# Mutating a nanobody against a Bacillus copper-binding protein

The target is a four-helix bundle copper-binding protein from Bacillus.

Target sequence: MEEDAGMMAECIRLDRECAEMCGFALQAMTRNSPYAEDICQLCAKVCEACGNECSLHKHDHCQLCAESCFACAEAFRKIAS

Starting nanobody, numbered sequentially rather than by an antibody scheme: QVQLVESGGGVVQAGGSLRLSCAASGSISGPSILAWYRQAPGNVRRLVAAILVPNGKTNYEDSVRGRFTISRDNAENTVSLQMNSLKPEDTAIYYCNVWQDDYGGSGFTVSWGQGTQVTVSS

The predicted pose of the binder on its target:
Amino acid sequence: MEEDAGMMAECIRLDRECAEMCGFALQAMTRNSPYAEDICQLCAKVCEACGNECSLHKHDHCQLCAESCFACAEAFRKIAS
Amino acid sequence: QVQLVESGGGVVQAGGSLRLSCAASGSISGPSILAWYRQAPGNVRRLVAAILVPNGKTNYEDSVRGRFTISRDNAENTVSLQMNSLKPEDTAIYYCNVWQDDYGGSGFTVSWGQGTQVTVSS
């Protein structure tokens, strides 16, 4: 359905944005960037937003995305603290 | 893609101990976060402990701090969770997880294990 296709496209786009931010944050931490804590906090916010949006959709892929996004946000927030 | 296998779960009396182990079948070289999460019935998966590779920084959920210890064995490609002073509220499926950089890509790779059940009886 067109509505279902639109929801999948949005989840995929959010998934990609979250994954790119997490990769950037991980690299910043391992290089001891003076900005690593700020980047990890931003990463956590991006992942929470992605998780919140994906959790609103019933597709299995969107639910799995939401779980991973919330787990990612939790991990980066804890490691940055 | 790394495959993860958890082991060491089981049934234990309150106050007891268990040691969970997570073996990786692929390379976990380079920047990564190795973590244990748990999921109790009817709840979402929550972080228990994490360790940053390569610098070894660790962090724990408040309710397990001082009782659980996450550790890594680079030579064996394993991450472990020593769980002491177990309580019934620790009952959950425990999942091993790796968050790692996608070398040469623009992404971030996530790997999950299948989980191991821990049951703490009173």

All structures and binding effects described here are computed, not measured.

## Round 1: P31L/F108H

Against the target, P31L/F108H makes for a far worse predicted binder. In the starting design, CDR1 Pro31 rests on target Leu26 and Thr30, while CDR3 Phe108 covers target Ala19, Cys22, Gly23, Leu26 and Phe76. The variant cannot be placed reliably. Histidine may be too polar for that patch, but either mutation could be responsible.

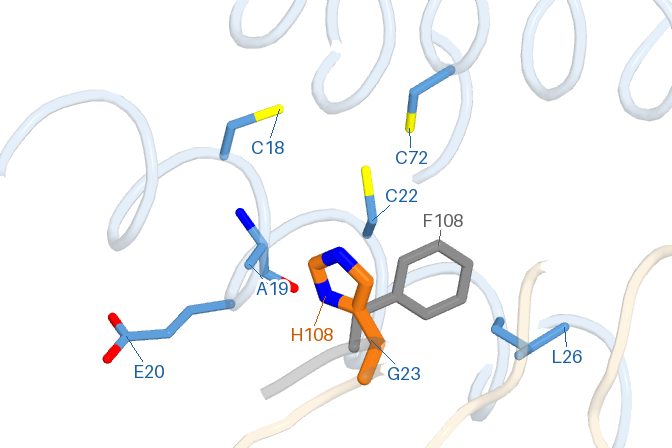
F108H, overlaid on the earlier pose near target Ala19, Cys22 and Leu26, with the old side chain gray, the new one orange and target residues blue. In every panel, a dashed line is a polar contact in that particular model; the text follows the consensus of the predictions, so the two can differ.

## Round 2: I33T

In our computational screen, I33T is predicted to weaken binding sharply. CDR1 Ile33 lies against target Leu26 and Phe76, and with threonine no dependable complex emerges. Threonine keeps the branching but is shorter and carries a hydroxyl, probably a poor match for these hydrophobic neighbors.

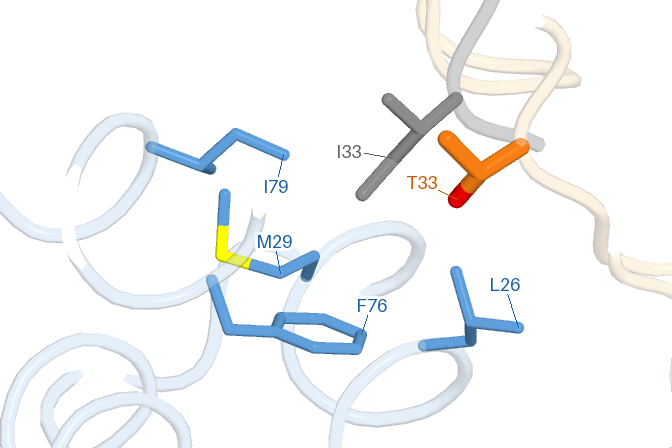
I33T beside target Leu26, Met29, Phe76 and Ile79.

## Round 3: S32N/I33V/N59Q

S32N/I33V/N59Q renders the binder much less potent in the model, and its placement becomes uncertain. CDR1 Ser32 only grazes target Leu26, whereas CDR2 Asn59 leans on target Lys78 and hydrogen-bonds to its backbone. Lengthening that amide or trimming Ile33 could each spoil the fit.

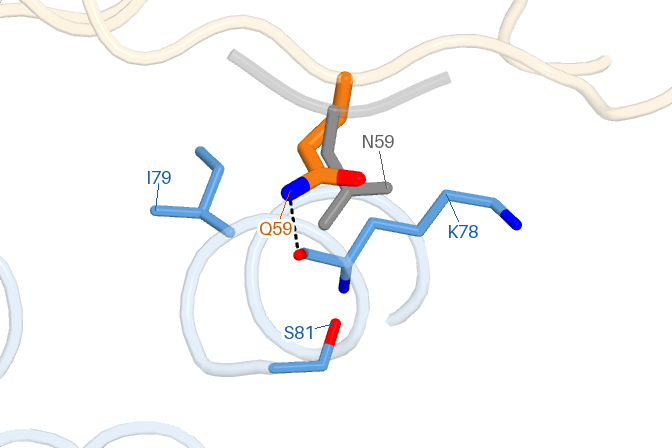
N59Q near target Lys78, Ile79 and Ser81.

## Round 4: A50S/N59D

Per the model, A50S/N59D probably lowers affinity a great deal, leaving no trustworthy pose. Serine adds polarity where CDR2 Ala50 meets target Ile79. Aspartate lacks the donor group that Asn59 presumably offers the target's Lys78 backbone. The two effects cannot be separated.

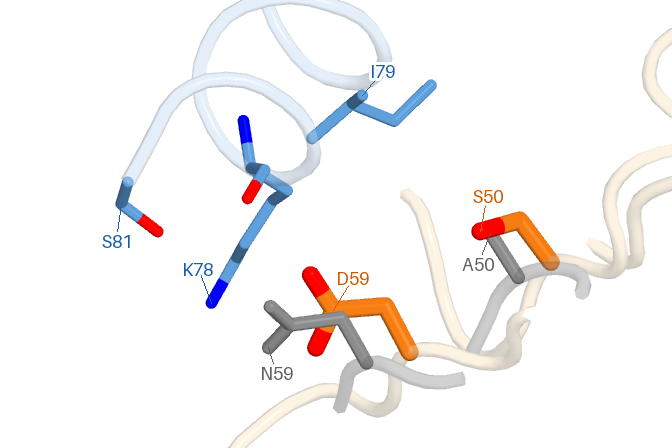
N59D and A50S with target Lys78, Ile79 and Ser81.

## Round 5: K57T

K57T is a large predicted regression from the current lead, still the starting design. CDR2 Lys57 hydrogen-bonds to the backbone of target Ile79, near the end of a helix. The variant finds no convincing pose, perhaps because threonine is too short to reach the backbone there.

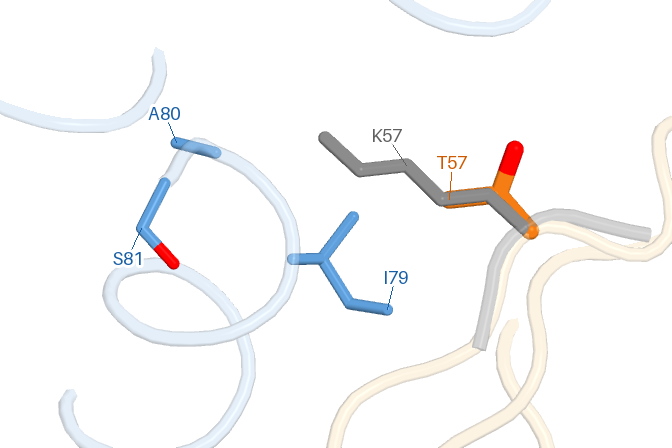
K57T, overlaid on the earlier pose, near target Ile79, Ala80 and Ser81.

## Round 6: L52F/K57L/D101L

L52F/K57L/D101L makes for a much weaker modelled binder, with no reliable placement. Phenylalanine adds bulk where CDR2 Leu52 meets target Met29. The leucine side chains cannot reproduce the hydrogen bonds from Lys57 to target Ile79 or from CDR3 Asp101 to target Gln27. Any of these changes may contribute.

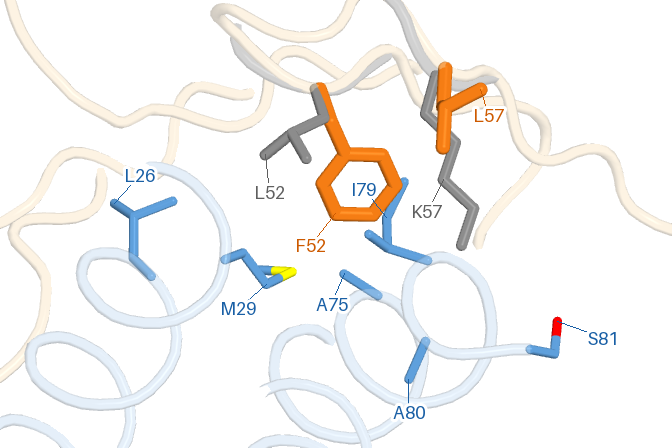
L52F and K57L, overlaid on the earlier pose, near target Leu26, Met29 and Ile79.

## Round 7: W99H

The screen predicts that W99H strengthens binding, and it becomes the current lead. CDR3 Trp99 sits on target Ala71 and Cys72; histidine keeps both and adds Ala75. Binder Ile33 also reaches target Ile79, and framework Arg45 forms a salt bridge with target Glu67, although Asp101 no longer nestles against Gln27. The smaller ring may let the binder settle more easily over these short side chains.

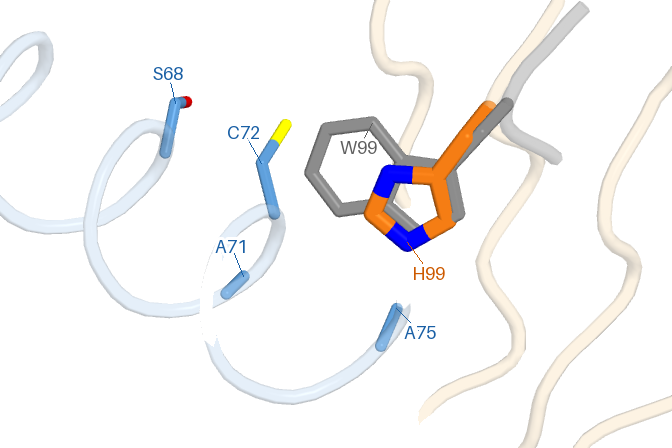
W99H with target Ser68, Ala71, Cys72 and Ala75.

## Round 8: T58S/V110M

T58S/V110M renders the binder more potent by prediction, and both mutations are carried forward. CDR2 position 58 only brushes target Ile79 before and after. CDR3 Val110 skims target Cys72, while methionine makes no lasting contact in this variant. Binder Phe108 gains contact with Cys72, but the mutated residues' own contacts do not explain the improvement.

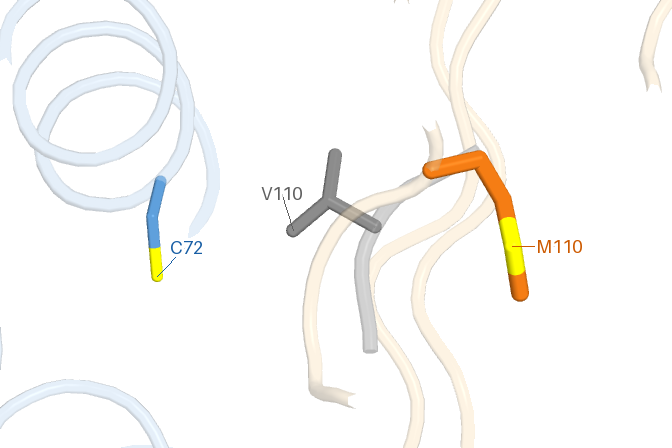
V110M near target Cys72.

## Round 9: N59F

Per the model, N59F probably lowers affinity. In the current lead, Asn59 hydrogen-bonds to the target's Lys78 backbone and Ser81. Phenylalanine lies against Lys78 and Ile79 but makes neither bond. Binder Ile33 also loses Leu26 and Ala75, and Ala50 loses Ile79. The added hydrophobic surface apparently cannot replace a small, well-placed amide.

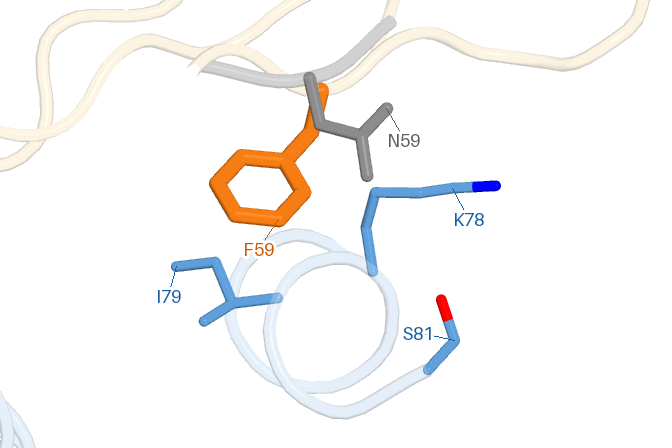
N59F beside target Lys78, Ile79 and Ser81.

## Round 10: A50M/L52Y

A50M/L52Y is a predicted step back from the current lead. Met50 extends beyond target Ile79 to Ala75 and Lys78, while Tyr52 keeps Met29, adds Leu26 and hydrogen-bonds to Thr30. However, binder Lys57 and Asn59 lose their bonds to the target backbone, and Ile33 loses Ala75. The larger side chains may displace CDR2, costing more than their new contacts return.

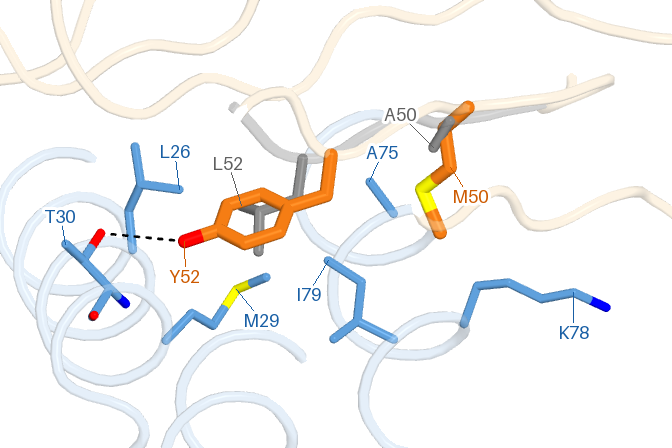
L52Y and A50M among target Leu26, Met29, Thr30, Ala75, Lys78 and Ile79.

## Round 11: P31F/D101N

Against the target, P31F/D101N makes for a worse computed binder. Phe31 keeps target Thr30 but gives up Leu26. Asp101 now rests on target Gly23, whereas asparagine only skirts that area. Binder Ile33 also loses Ala75 and His99 loses Ala71, suggesting a looser fit that cannot be assigned to either mutation alone.

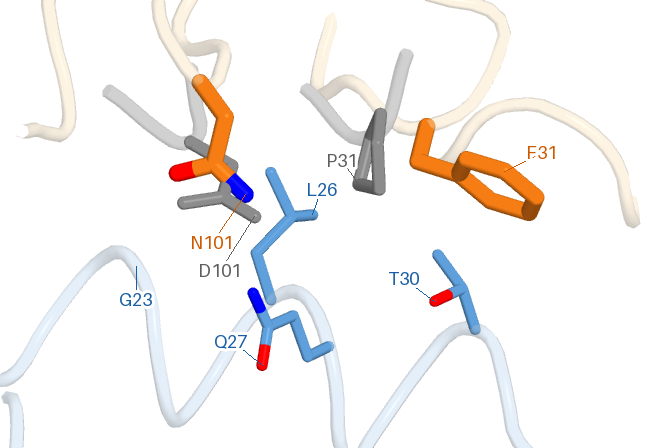
P31F and D101N near target Gly23, Leu26, Gln27 and Thr30.

## Round 12: I51W/H99F/F108Y

In the screen, I51W/H99F/F108Y is predicted to strengthen binding, and all three mutations join the current lead. Position 99 shifts from target Ala71, Cys72 and Ala75 to Cys22, Gly23, Leu26, Cys72 and Phe76, spanning two helices. Position 108 leaves target Cys18, Ala19, Cys22 and Cys72 for Gly23 and Leu26, and hydrogen-bonds to Gln27. CDR2 position 51 stays marginal to target Ile79.

Elsewhere, binder Asn55 bonds to the target's Met29 backbone and Met110 gains Cys72, while Ile33 loses Leu26 and Ala75. Phe99 plausibly fills the hydrophobic center as Tyr108 serves its polar edge, though no mutation is tested alone.

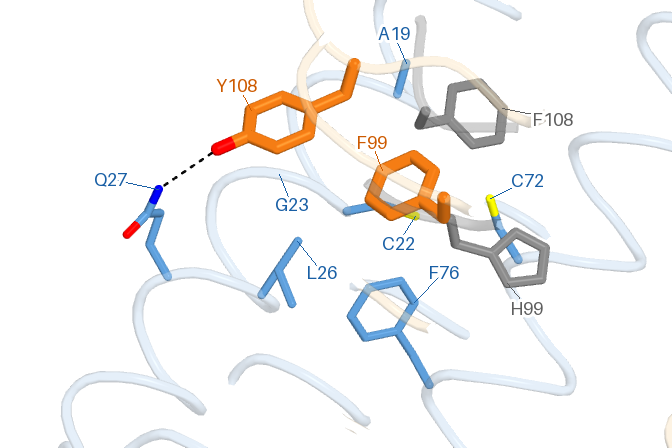
H99F and F108Y with target Cys22, Gly23, Leu26, Gln27, Cys72 and Phe76.

## Round 13: P31T

P31T renders the binder less potent in the model. Threonine retains target Leu26 but loses Thr30, and Ile33's regained contact with Leu26 does not compensate. Proline's compact ring may both fit between these residues and hold CDR1 in shape.

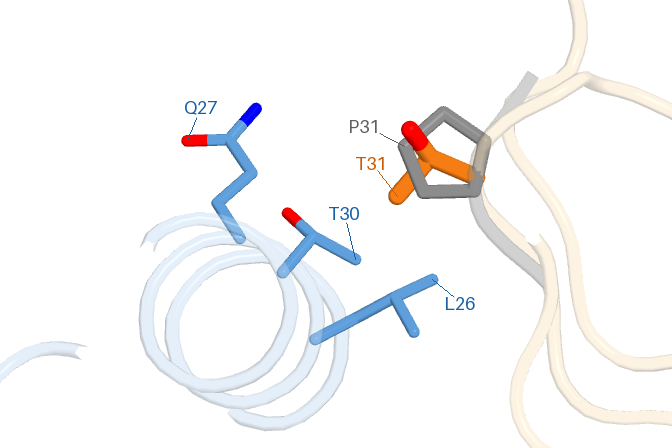
P31T beside target Leu26, Gln27 and Thr30.

## Round 14: P31I

Per the model, P31I probably lowers affinity steeply. Where Pro31 meets target Leu26 and Thr30, isoleucine yields no credible complex. Hydrophobicity alone therefore seems insufficient, which points again to proline's shape or backbone restraint.

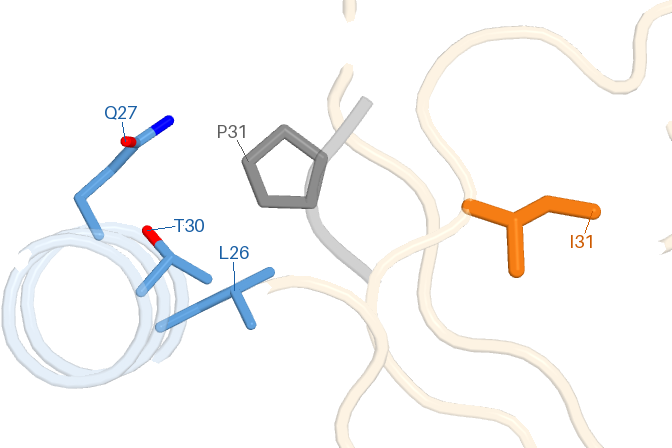
P31I, overlaid on the earlier pose, near target Leu26, Gln27 and Thr30.

## Round 15: K57I/N59E/M110L

K57I/N59E/M110L is a large predicted regression from the current lead, and its pose is unresolved. The mutations remove the side-chain donors that Lys57 and Asn59 offer the target's Ile79 and Lys78 backbone. They also replace Met110, which now lies along target Ser68, Ala71 and Cys72. The CDR2 changes echo earlier losses, but leucine's share is unknown.

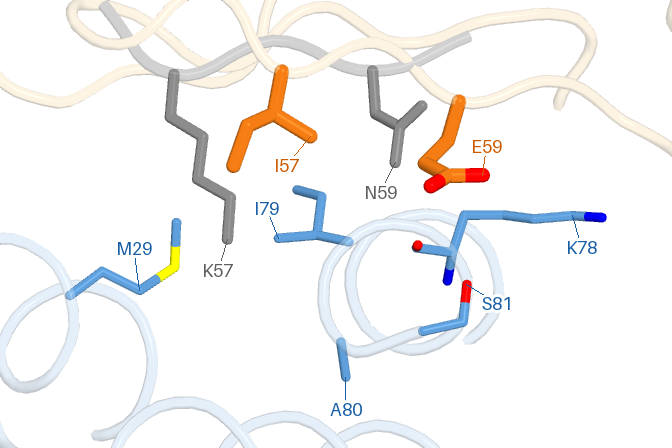
N59E and K57I near target Met29, Lys78, Ile79 and Ser81.

## Round 16: S32D/I33T/Y108H

S32D/I33T/Y108H makes for a far poorer predicted binder that cannot be positioned with confidence. Aspartate brings charge near target Leu26, threonine replaces the isoleucine touching Phe76, and histidine may fall short of Tyr108's bond to Gln27. I33T alone was very costly in the starting design and could account for much of this.

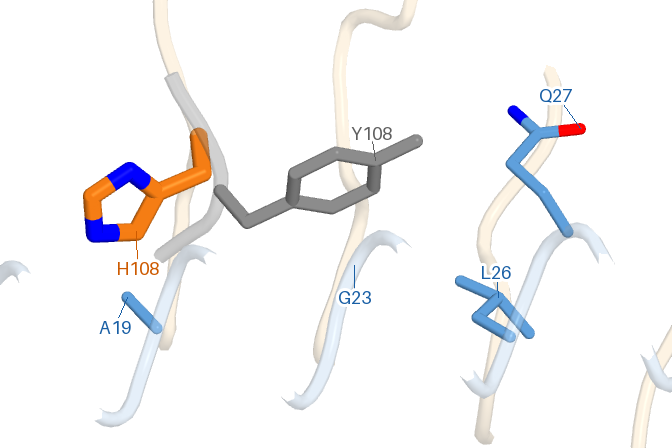
Y108H, overlaid on the earlier pose, near target Ala19, Gly23, Leu26 and Gln27.

## Round 17: P31Q/P54S/Y108D

The screen predicts that P31Q/P54S/Y108D weakens binding. Gln31 keeps only target Thr30, which CDR2 position 54 touches as either proline or serine. Asp108 makes no lasting contact, giving up Gly23, Leu26 and Gln27. Binder Asp101 picks up a bond to Gln27, but Asn55 loses its bond to Met29 and Phe99 loses Gly23. Reduced coverage of this helix is a plausible cause.

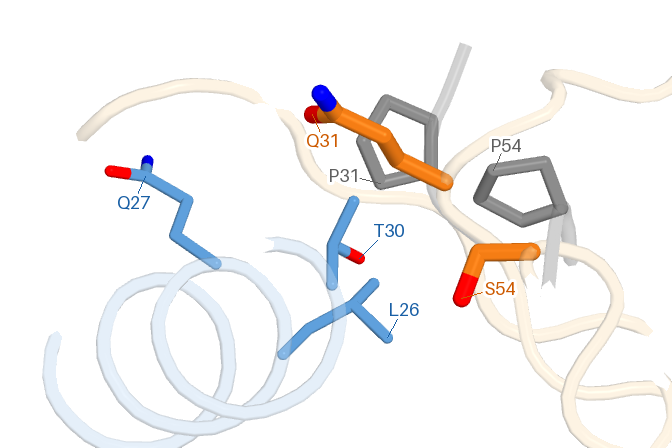
P31Q and P54S with target Leu26, Gln27 and Thr30.

## Round 18: P31M/F99D/Y108L

P31M/F99D/Y108L renders the binder far less potent by prediction. Met31 adds target Gln27 to proline's contacts. Leu108 drops the Gln27 bond but covers target Cys22, Gly23, Leu26 and Phe76 and makes a backbone bond to Ala19. Asp99, however, only grazes target Cys72 and Ala75, and Asn55 loses its bond to Met29. Replacing the central ring with a charge is a likely, though unisolated, cause.

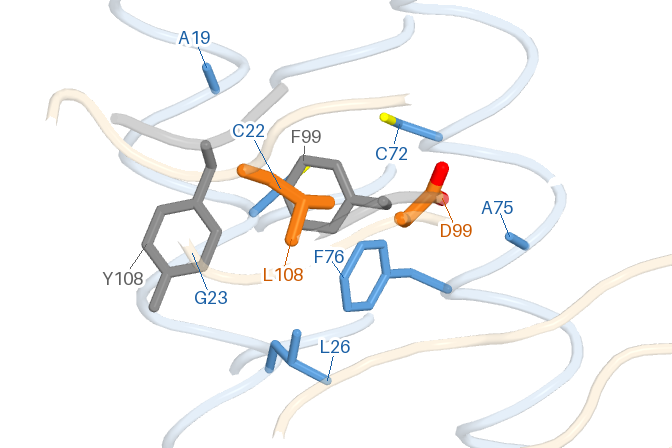
Y108L and F99D among target Ala19, Cys22, Leu26, Cys72, Ala75 and Phe76.

## The final design: I51W/T58S/W99F/F108Y/V110M

The best design overall comes from round 12 and incorporates rounds 7 and 8. It is predicted to bind far better than the start, with a confidently modelled interface.

Final sequence: QVQLVESGGGVVQAGGSLRLSCAASGSISGPSILAWYRQAPGNVRRLVAAWLVPNGKSNYEDSVRGRFTISRDNAENTVSLQMNSLKPEDTAIYYCNVFQDDYGGSGYTMSWGQGTQVTVSS

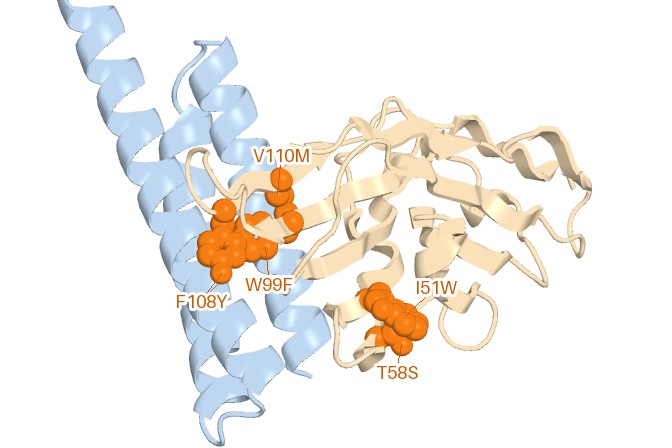
The final complex, with the target pale blue, the binder pale orange and side chains that differ from the start as orange spheres.

## What the target wants

The predictions favor a medium-sized ring at binder position 99. Histidine improves on tryptophan, and phenylalanine in the best design bridges the target's Cys22/Leu26 and Cys72/Phe76 helices. Tyr108 complements it by covering Leu26 and bonding to Gln27, while Met110 lies along Ser68, Ala71 and Cys72. The individual value of these three residues remains uncertain, as does that of the peripheral Trp51 and Ser58.

In CDR1, the predictions favor rigid Pro31 against target Leu26 and Thr30, and hydrophobic Ile33 against Phe76. In CDR2, they favor the hydrogen-bond donors Lys57 and Asn59 at the target's Ile79 and Lys78 backbone. Each of these four positions fares worse when mutated alone. The framework adds Arg45's salt bridge to target Glu67, Tyr37 and Trp112 on Ala71, and Leu47 on Glu74 and Lys78, none tested by mutation.

On evidence from combined mutations, avoid extra bulk at binder positions 50 and 52, acidic residues at 59, 99 or 108, and histidine at 108. Above all, the predictions favor filling the hydrophobic center while preserving the backbone hydrogen bonds at its edge, since extra contacts do not appear to repay their loss.